# Reading a nanobody interface one side chain at a time

The target is an RNA-binding protein from Bacteroidota, possibly just one domain of it: MKAGNKVSLAEAIDTFIQENKLKPHIDAMRVTRLWEELMGKTIVKHTTSIHFKAGKLYLNFDAPALKNEMYYSRDKIKSLINTEMGEDVVKEVLIF

The starting binder is a 118-residue nanobody: QVQLVESGGGLVQAGGSLRLSCAASGSSSRILQHGWYRQAPGKQRDFLAVITVLGITFYADSVKGRFTISRDNAKNTAYLQMNSLKVEDTAVYYCAADLRKSKRREYWGQGTQVTVSS

The two are predicted to dock like this:
Amino acid sequence: MKAGNKVSLAEAIDTFIQENKLKPHIDAMRVTRLWEELMGKTIVKHTTSIHFKAGKLYLNFDAPALKNEMYYSRDKIKSLINTEMGEDVVKEVLIF
Amino acid sequence: QVQLVESGGGLVQAGGSLRLSCAASGSSSRILQHGWYRQAPGKQRDFLAVITVLGITFYADSVKGRFTISRDNAKNTAYLQMNSLKVEDTAVYYCAADLRKSKRREYWGQGTQVTVSS
Repeated sequence: MKAGNKVSLAEAIDTFIQENKLKPHIDAMRVTRLWEELMGKTIVKHTTSIHFKAGKLYLNFDAPALKNEMYYSRDKIKSLINTEMGEDVVKEVLIF
Repeated sequence: QVQLVESGGGLVQAGGSLRLSCAASGSSSRILQHGWYRQAPGKQRDFLAVITVLGITFYADSVKGRFTISRDNAKNTAYLQMNSLKVEDTAVYYCAADLRKSKRREYWGQGTQVTVSS
């Protein structure tokens, strides 16, 4: 146990990553992976693009009927992903 | 760990209806989606319909408007309602389930025969 109040190099690096540059990229990777993990093989196959930026999850699909289904499920998608993240990182789901 | 059993197949006249069931046993809380597929002799297995844990559905163009996928979470069972059946719908119908956190991820039933007579 450290006797003083000094921050280790690992702790300083972690703080820098989380606060300044890498957390948005890490969140985007985690959200994208959760989409692939949670929606199942067939839905993922028909997902033509997925982006996460600034709290917004952008999704596109190769079928109009699927876009319509996803549009009406936006709040369910948001809730599902945020529950798995343990944090409300998704603020809005957009189908385009 | 998860077993899928299809039922409801059989012989039906063209224009008729049939409802297939896919009962899942085992750890059903991990099922992310159910799918229905079919395979006619000498042909590849064709996708028909999928329903996700969120109730999102998607259909192949060949069956859209005639077939309806649904599920009953309490019974851990998926259904395929098939209406306006045609002779070309004759095939073995397979249920599939996609699971989270399973090494295999995808499980298949043994299939049920549907035969549509003119």

Residues are numbered sequentially along each chain, not by an antibody scheme. Every structure and binding outcome here comes from computation rather than experiment.

The site is mostly helical. The binder's CDR1 and CDR3 loops meet the target's stretch from Glu37 to Thr42, which includes a short turn at Gly40. CDR2 lies across a largely nonpolar surface formed by the target's Ile43, Leu66, Met70, Ile77 and Leu80, with polar residues such as His46, Ser73 and Lys76 alongside.

Each variant carries one mutation and is compared with the reference, the best design so far.

## 1. Position 105, CDR3

Here's the takeaway for lysine in place of Arg105: predicted binding holds steady. The arginine hydrogen-bonds to the backbone of the target's Glu37, whereas lysine keeps the charge but finds no lasting partner. That bond appears dispensable. The starting design remains the reference.

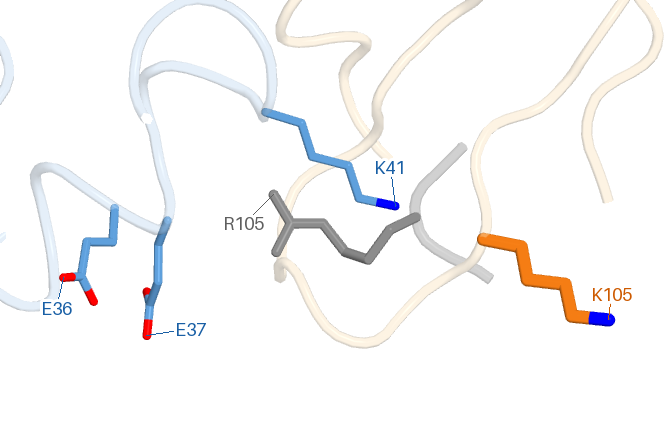
Lysine in place of Arg105 near the target's Glu36, Glu37 and Lys41, with the old side chain gray, the new one orange and target residues blue. In every panel, a dashed line is a polar contact in that particular model; some don't hold up in repeat predictions, and the text doesn't count them.

## 2. Position 55, CDR2

When introduced into this binder, glutamate in place of Gly55 has no real effect on predicted binding. Glycine only grazes the target's Glu69, and glutamate makes no consistent contact. The added charge probably sits in solvent, and the reference is unchanged.

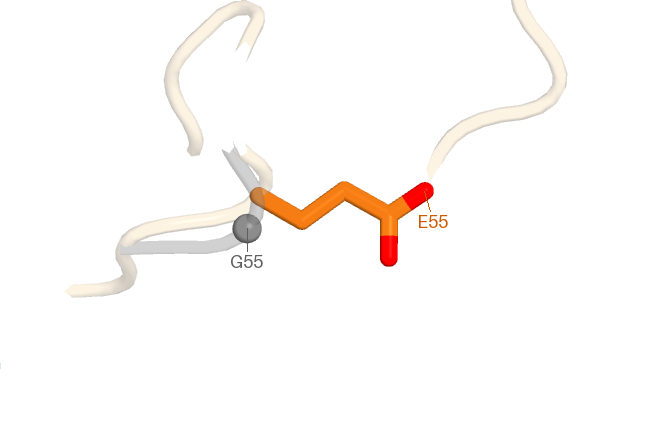
Glutamate in place of Gly55, with no target residue near enough to draw.

## 3. Position 56, CDR2

The binder is changed by proline in place of Ile56, and what follows is a large predicted loss of binding. Isoleucine rests against the target's Met70 and Ser73. Proline still touches both and adds Glu69, so the contacts alone don't explain the drop. Its ring may constrain the loop or fill the space less well. Isoleucine stays.

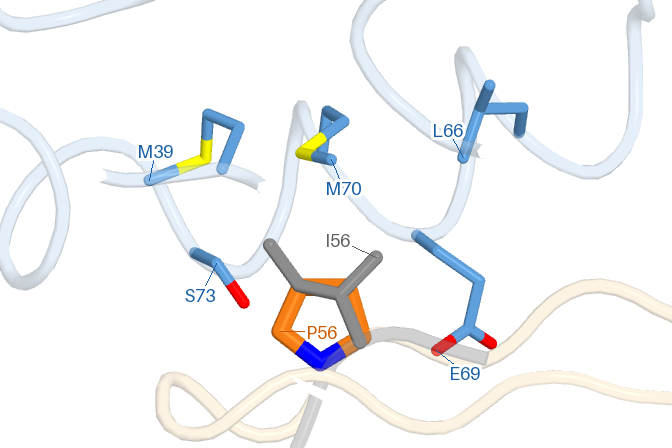
Proline in place of Ile56 among the target's Leu66, Glu69, Met70 and Ser73.

## 4. Position 33, CDR1

It seems from the prediction that the variant with glutamate in place of Gln33 binds more strongly than the reference. Glutamine hydrogen-bonds to the target's Met39 backbone and to both the backbone and side chain of Thr42. Glutamate gives up the Met39 bond, keeps those to Thr42 and nestles against Gly40 and Thr42. The binder's Leu32 and Asp98 also gain packing, on the target's Gly40 and Lys41 respectively.

This is where a target helix begins, and exposed backbone NH groups at such sites tend to welcome a negative charge, a plausible source of the gain. This variant becomes the reference.

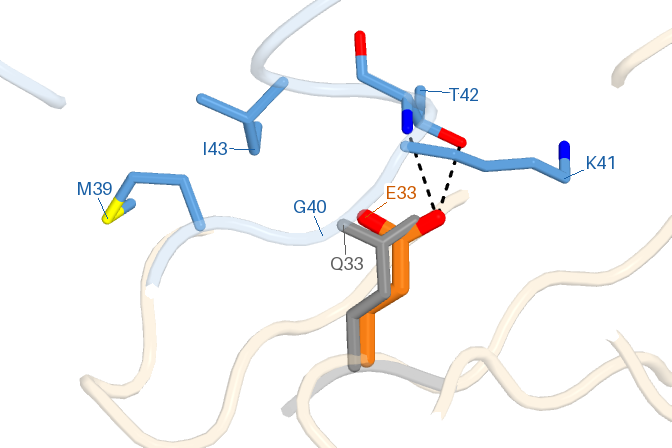
Glutamate in place of Gln33 beside the target's Met39 through Ile43.

## 5. Position 103, CDR3

With threonine in place of Lys103, the takeaway is that modelled binding stays level. Neither side chain holds a contact with the target, so shortening it and removing its charge presumably changes little that matters. The mutation is not kept.

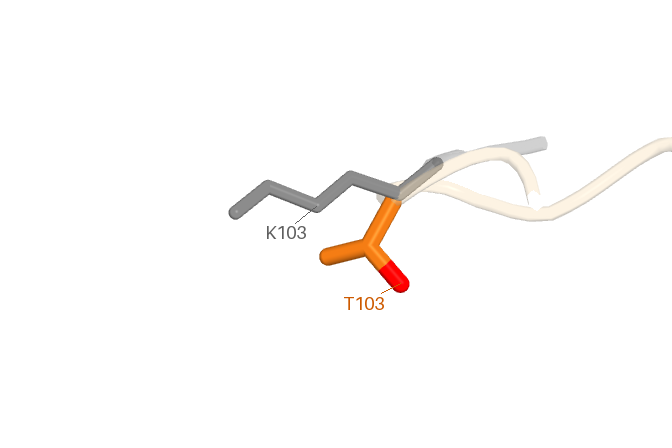
Threonine in place of Lys103, with no target residue within drawing range.

## 6. Position 56, CDR2

Introducing valine in place of Ile56 impairs predicted binding. One carbon shorter, valine loses the target's Met70 and Ser73 and leans on Glu69. The binder's Leu54 also slips off the target's Leu80, and a hydrogen bond from the binder's Thr57 backbone to the target's Glu69 disappears. A small change in shape seems to unsettle much of the loop, so isoleucine is retained.

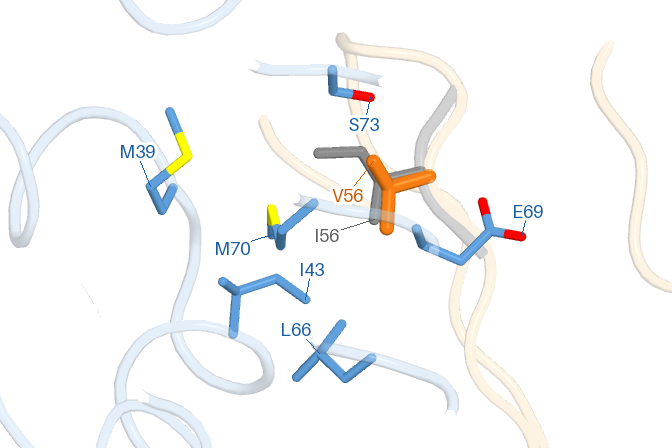
Valine in place of Ile56, shown with the target's Glu69, Met70 and Ser73.

## 7. Position 56, CDR2

The binder receives leucine in place of Ile56, and the computed result is weaker binding. Leucine matches isoleucine in size but branches farther from the backbone, and it too trades the target's Met70 and Ser73 for Glu69. New contacts elsewhere, including a salt bridge from the binder's Arg30 to the target's Glu84, come alongside lost packing of the binder's Glu33 and Phe47 on the target's Thr42.

Taken with proline and valine, this suggests that isoleucine's exact shape matters more than greasiness alone. The reference stands.

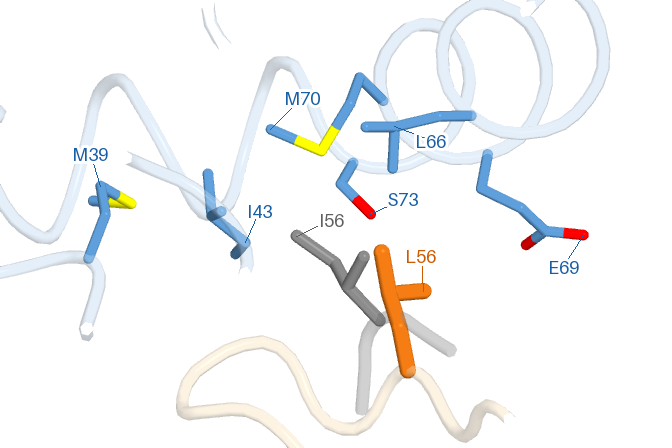
Leucine in place of Ile56 near the target's Ile43, Glu69, Met70 and Ser73.

## 8. Position 33, CDR1

The variant with proline in place of Glu33 looks, in the model, to bind less strongly than the reference. Proline cannot reproduce glutamate's hydrogen bonds to the target's Thr42 and only brushes Leu38, Met39 and Gly40. The nanobody shifts, and its Leu32 leaves the target's Leu38 and Gly40. The binder's Asp98 takes up bonding to Thr42, apparently without making good the loss. Glutamate stays.

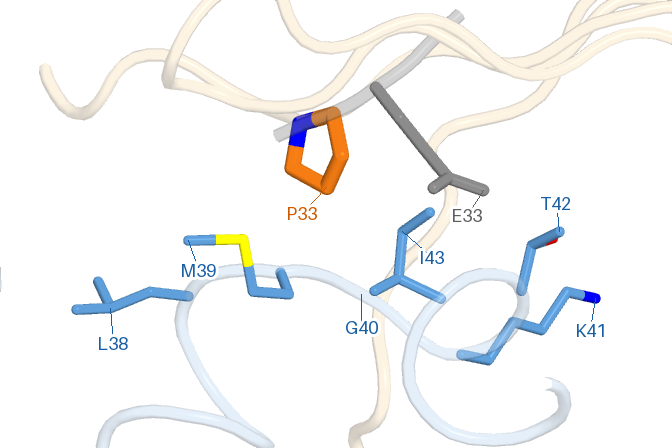
Proline in place of Glu33 next to the target's Leu38 through Ile43.

## 9. Position 104, CDR3

Here's the takeaway for glycine in place of Arg104: predicted binding is about the same. The arginine has no stable partner. Glycine's backbone forms a hydrogen bond with the target's Lys41, while the binder's Asp98 loses its packing on the target's Gly40. These changes may offset each other, and the reference carries on.

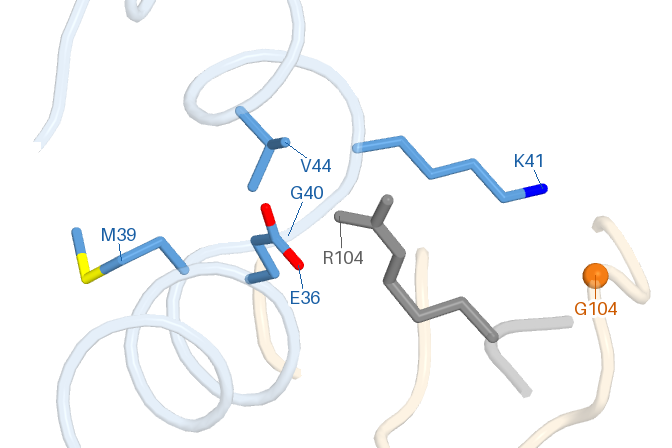
Glycine in place of Arg104, drawn with the target's Glu36, Gly40 and Lys41.

## 10. Position 33, CDR1

When introduced into this binder, leucine in place of Glu33 severely impairs predicted binding. The model no longer settles on a reliable pose, so there are no new contacts to read. Leucine cannot make glutamate's side-chain hydrogen bonds, and would probably cover polar groups around the target's Thr42 without satisfying them. The mutation is dropped.

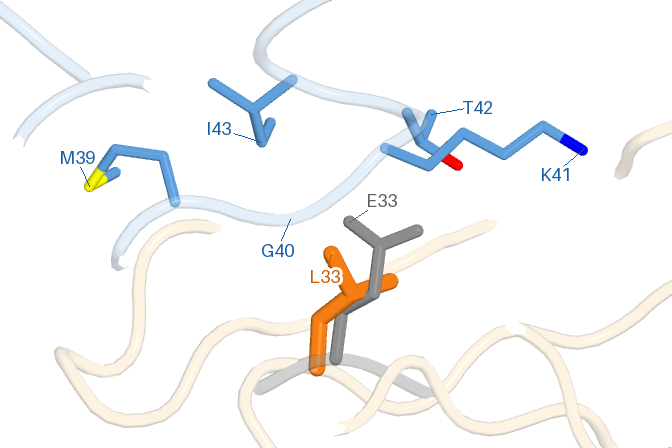
Leucine in place of Glu33, shown with the target's Gly40, Lys41 and Thr42.

## 11. Position 32, CDR1

The binder is changed by phenylalanine in place of Leu32, and predicted binding declines. Leucine touches the target's Leu38 and Gly40, while the ring keeps only Leu38. The binder's Thr57 and Asp98 also lose contacts with the target's Glu69 and Lys41, respectively. The ring may be too bulky to sit comfortably by this turn. The reference is unchanged.

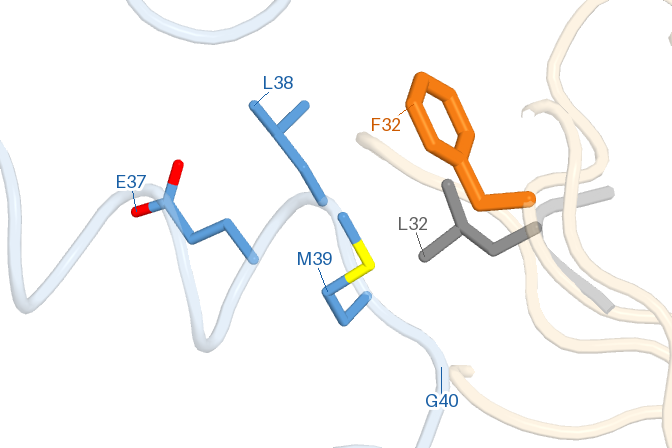
Phenylalanine in place of Leu32 beside the target's Glu37 through Gly40.

## 12. Position 104, CDR3

It seems that the variant with glutamine in place of Arg104 binds about as strongly as the reference in the model. Like arginine, glutamine stays clear of the target. The binder's Lys101 gains a salt bridge to the target's Glu37, with no evident benefit. Position 104 looks permissive, and arginine remains.

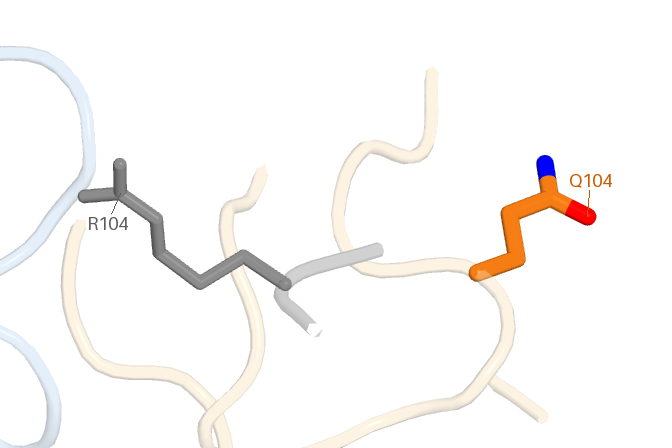
Glutamine in place of Arg104, with the old binder laid onto the new pose and no target residue close enough to draw.

## 13. Position 32, CDR1

For valine in place of Leu32, the takeaway is that predicted binding improves. Valine keeps the target's Leu38 and lets go of Gly40. The binder's Arg100 now packs on the target's Glu37, and its Arg105 bonds to that residue's backbone, although its Leu54 loses a backbone hydrogen bond to the target's Lys76.

Phenylalanine also lost Gly40, so that contact cannot separate the two outcomes. More likely, a compact side chain lets the neighbouring CDR3 settle closer. This variant, carrying Val32 and Glu33, is the new reference.

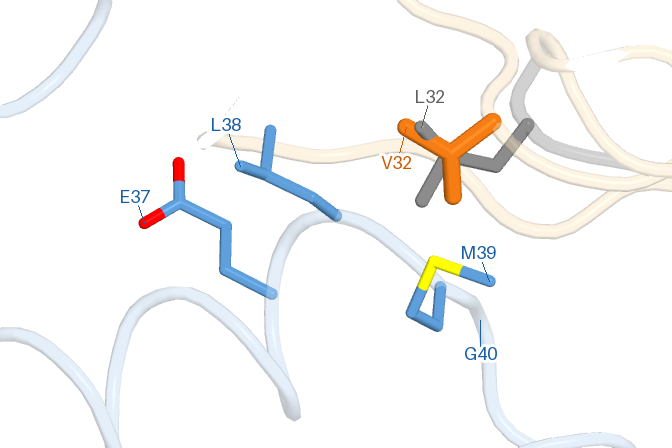
Valine in place of Leu32 beside the target's Glu37, Leu38, Met39 and Gly40.

## 14. Position 53, CDR2

Introducing leucine in place of Val53 leaves computed binding essentially unchanged. Both side chains merely skim the target's Leu38, so the extra carbon seems to buy nothing. The bond between the binder's Thr57 and the target's Glu69 disappears here too, suggesting it is not essential. Valine stays.

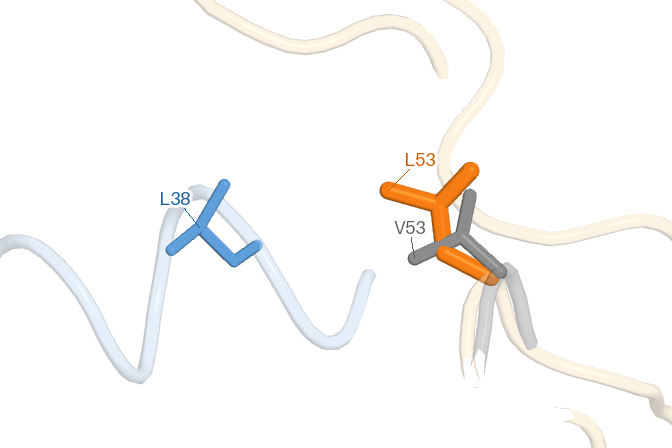
Leucine in place of Val53 near the target's Leu38.

## 15. Position 58, CDR2

The binder takes tryptophan in place of Phe58, and what follows is weaker predicted binding. Phenylalanine sits against the target's His46, Ala63 and Leu66. Tryptophan keeps these and also reaches Thr42 and Ala65, while the binder's Thr57 lets go of the target's Glu69. The contacts offer no clear cause, though the larger ring may crowd a space that phenylalanine already fills. Phenylalanine is retained.

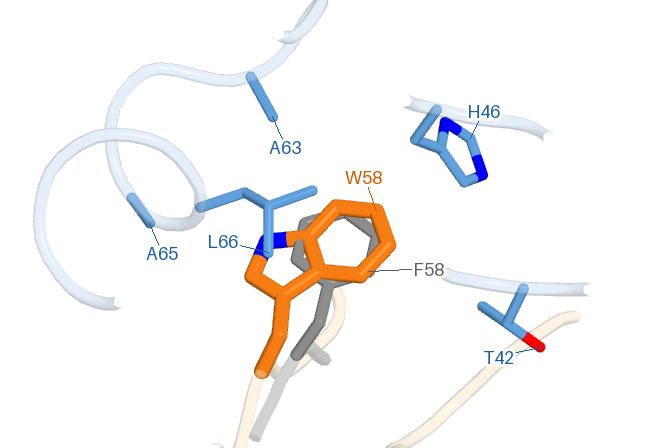
Tryptophan in place of Phe58 among the target's Thr42, His46, Ala63, Ala65 and Leu66.

## 16. Position 54, CDR2

The variant with lysine in place of Leu54 is predicted to bind far less strongly than the reference. Leucine lies against the target's Lys76, Ile77 and Leu80. Lysine keeps only Leu80, and the binder's Thr52 loses the target's Ile43. A positive charge is probably unwelcome on a greasy patch bordered by another lysine. The reference stands.

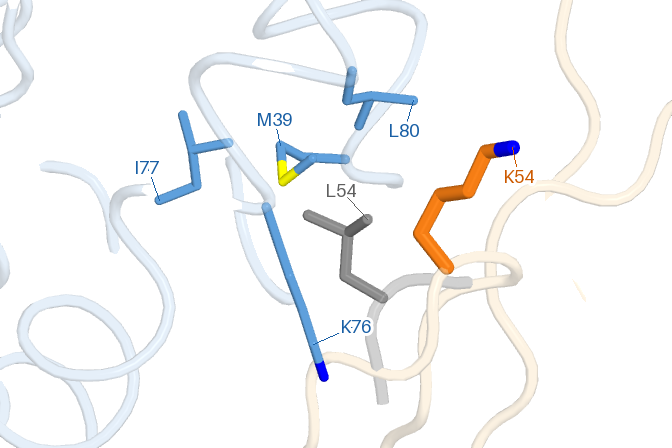
Lysine in place of Leu54 by the target's Met39, Lys76, Ile77 and Leu80.

## 17. Position 55, CDR2

Here's the takeaway for tyrosine in place of Gly55: modelled binding holds steady. Glycine's faint touch on the target's Glu69 goes, and the ring finds no regular partner. The binder's backbone gains a bond from Leu54 to the target's Lys76 and loses the one from Thr57 to Glu69. As with glutamate, the side chain probably points outward. Glycine stays.

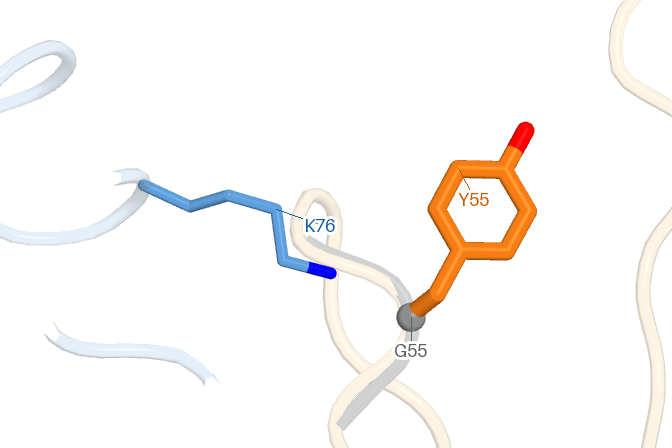
Tyrosine in place of Gly55 near the target's Lys76.

## 18. Position 100, CDR3

When introduced into this binder, alanine in place of Arg100 has little effect on predicted binding. Arginine packs on the target's Glu37 and Leu38 and forms salt bridges with Glu37 and Glu84, yet alanine keeps only the Glu37 packing. Exposed salt bridges often contribute little because water competes for them. New backbone bonds, from the binder's Lys101 to the target's Glu37 and from its Leu54 to the target's Lys76, may also compensate. The reference is unchanged.

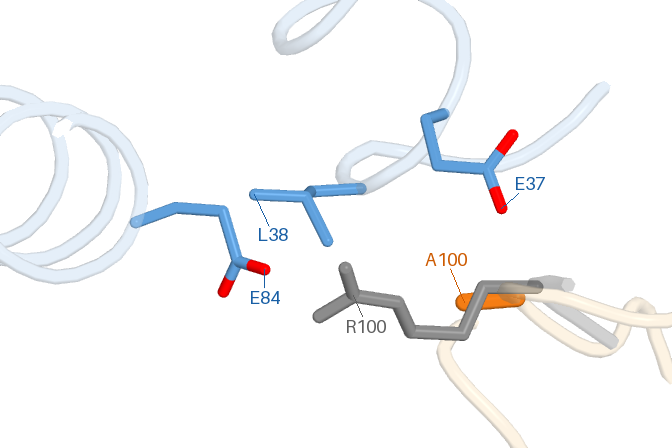
Alanine in place of Arg100, drawn with the target's Glu37, Leu38 and Glu84.

## 19. Position 54, CDR2

The binder is changed by phenylalanine in place of Leu54, and predicted binding falls sharply. The ring touches the target's Met39 and Leu80, and its backbone bonds to Lys76, but leucine's packing on Lys76 and Ile77 is gone. Lysine lost that same packing, which suggests the patch needs leucine's shape as well as its nonpolar character. The mutation is not kept.

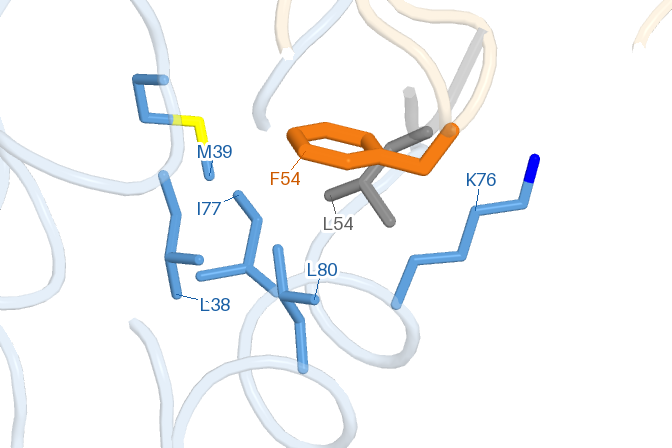
Phenylalanine in place of Leu54 among the target's Met39, Lys76, Ile77 and Leu80.

## The final design

The best design is variant 13, with valine in place of Leu32 and glutamate in place of Gln33. It is predicted to bind far better than the starting nanobody, with a confidently modelled interface.

Its sequence is: QVQLVESGGGLVQAGGSLRLSCAASGSSSRIVEHGWYRQAPGKQRDFLAVITVLGITFYADSVKGRFTISRDNAKNTAYLQMNSLKVEDTAVYYCAADLRKSKRREYWGQGTQVTVSS

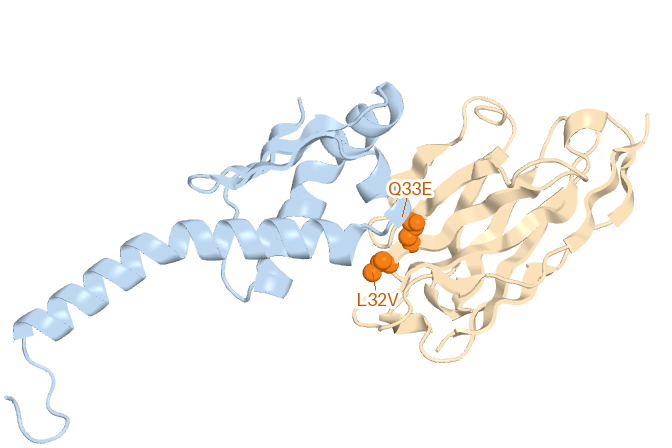
The final complex, with the target pale blue, the binder pale orange and the side chains that differ from the start as orange spheres.

## What this target wants from a binder

The predictions favor a hydrogen-bonding anchor at binder position 33, preferably glutamate, which in the final model engages the target's Thr42 side chain and the backbone of Thr42 and Ile43. Next door, at position 32, they favor a compact nonpolar side chain such as valine against the target's Leu38.

In CDR2 they favor closely fitted nonpolar residues: Leu54 on the target's Lys76, Ile77 and Leu80, Ile56 on its Met70 and Ser73, and Phe58 on its His46, Ala63 and Leu66. The binder's Phe47, Val50, Thr52 and Asp98 also touch the target but were never varied.

Binder positions 53, 55, 100, 103, 104 and 105 tolerate the substitutions tried, without predicted gain. The changes to avoid are leucine or proline at 33, larger rings at 32 and 58, a positive charge or aromatic ring at 54, and even close relatives of isoleucine at 56.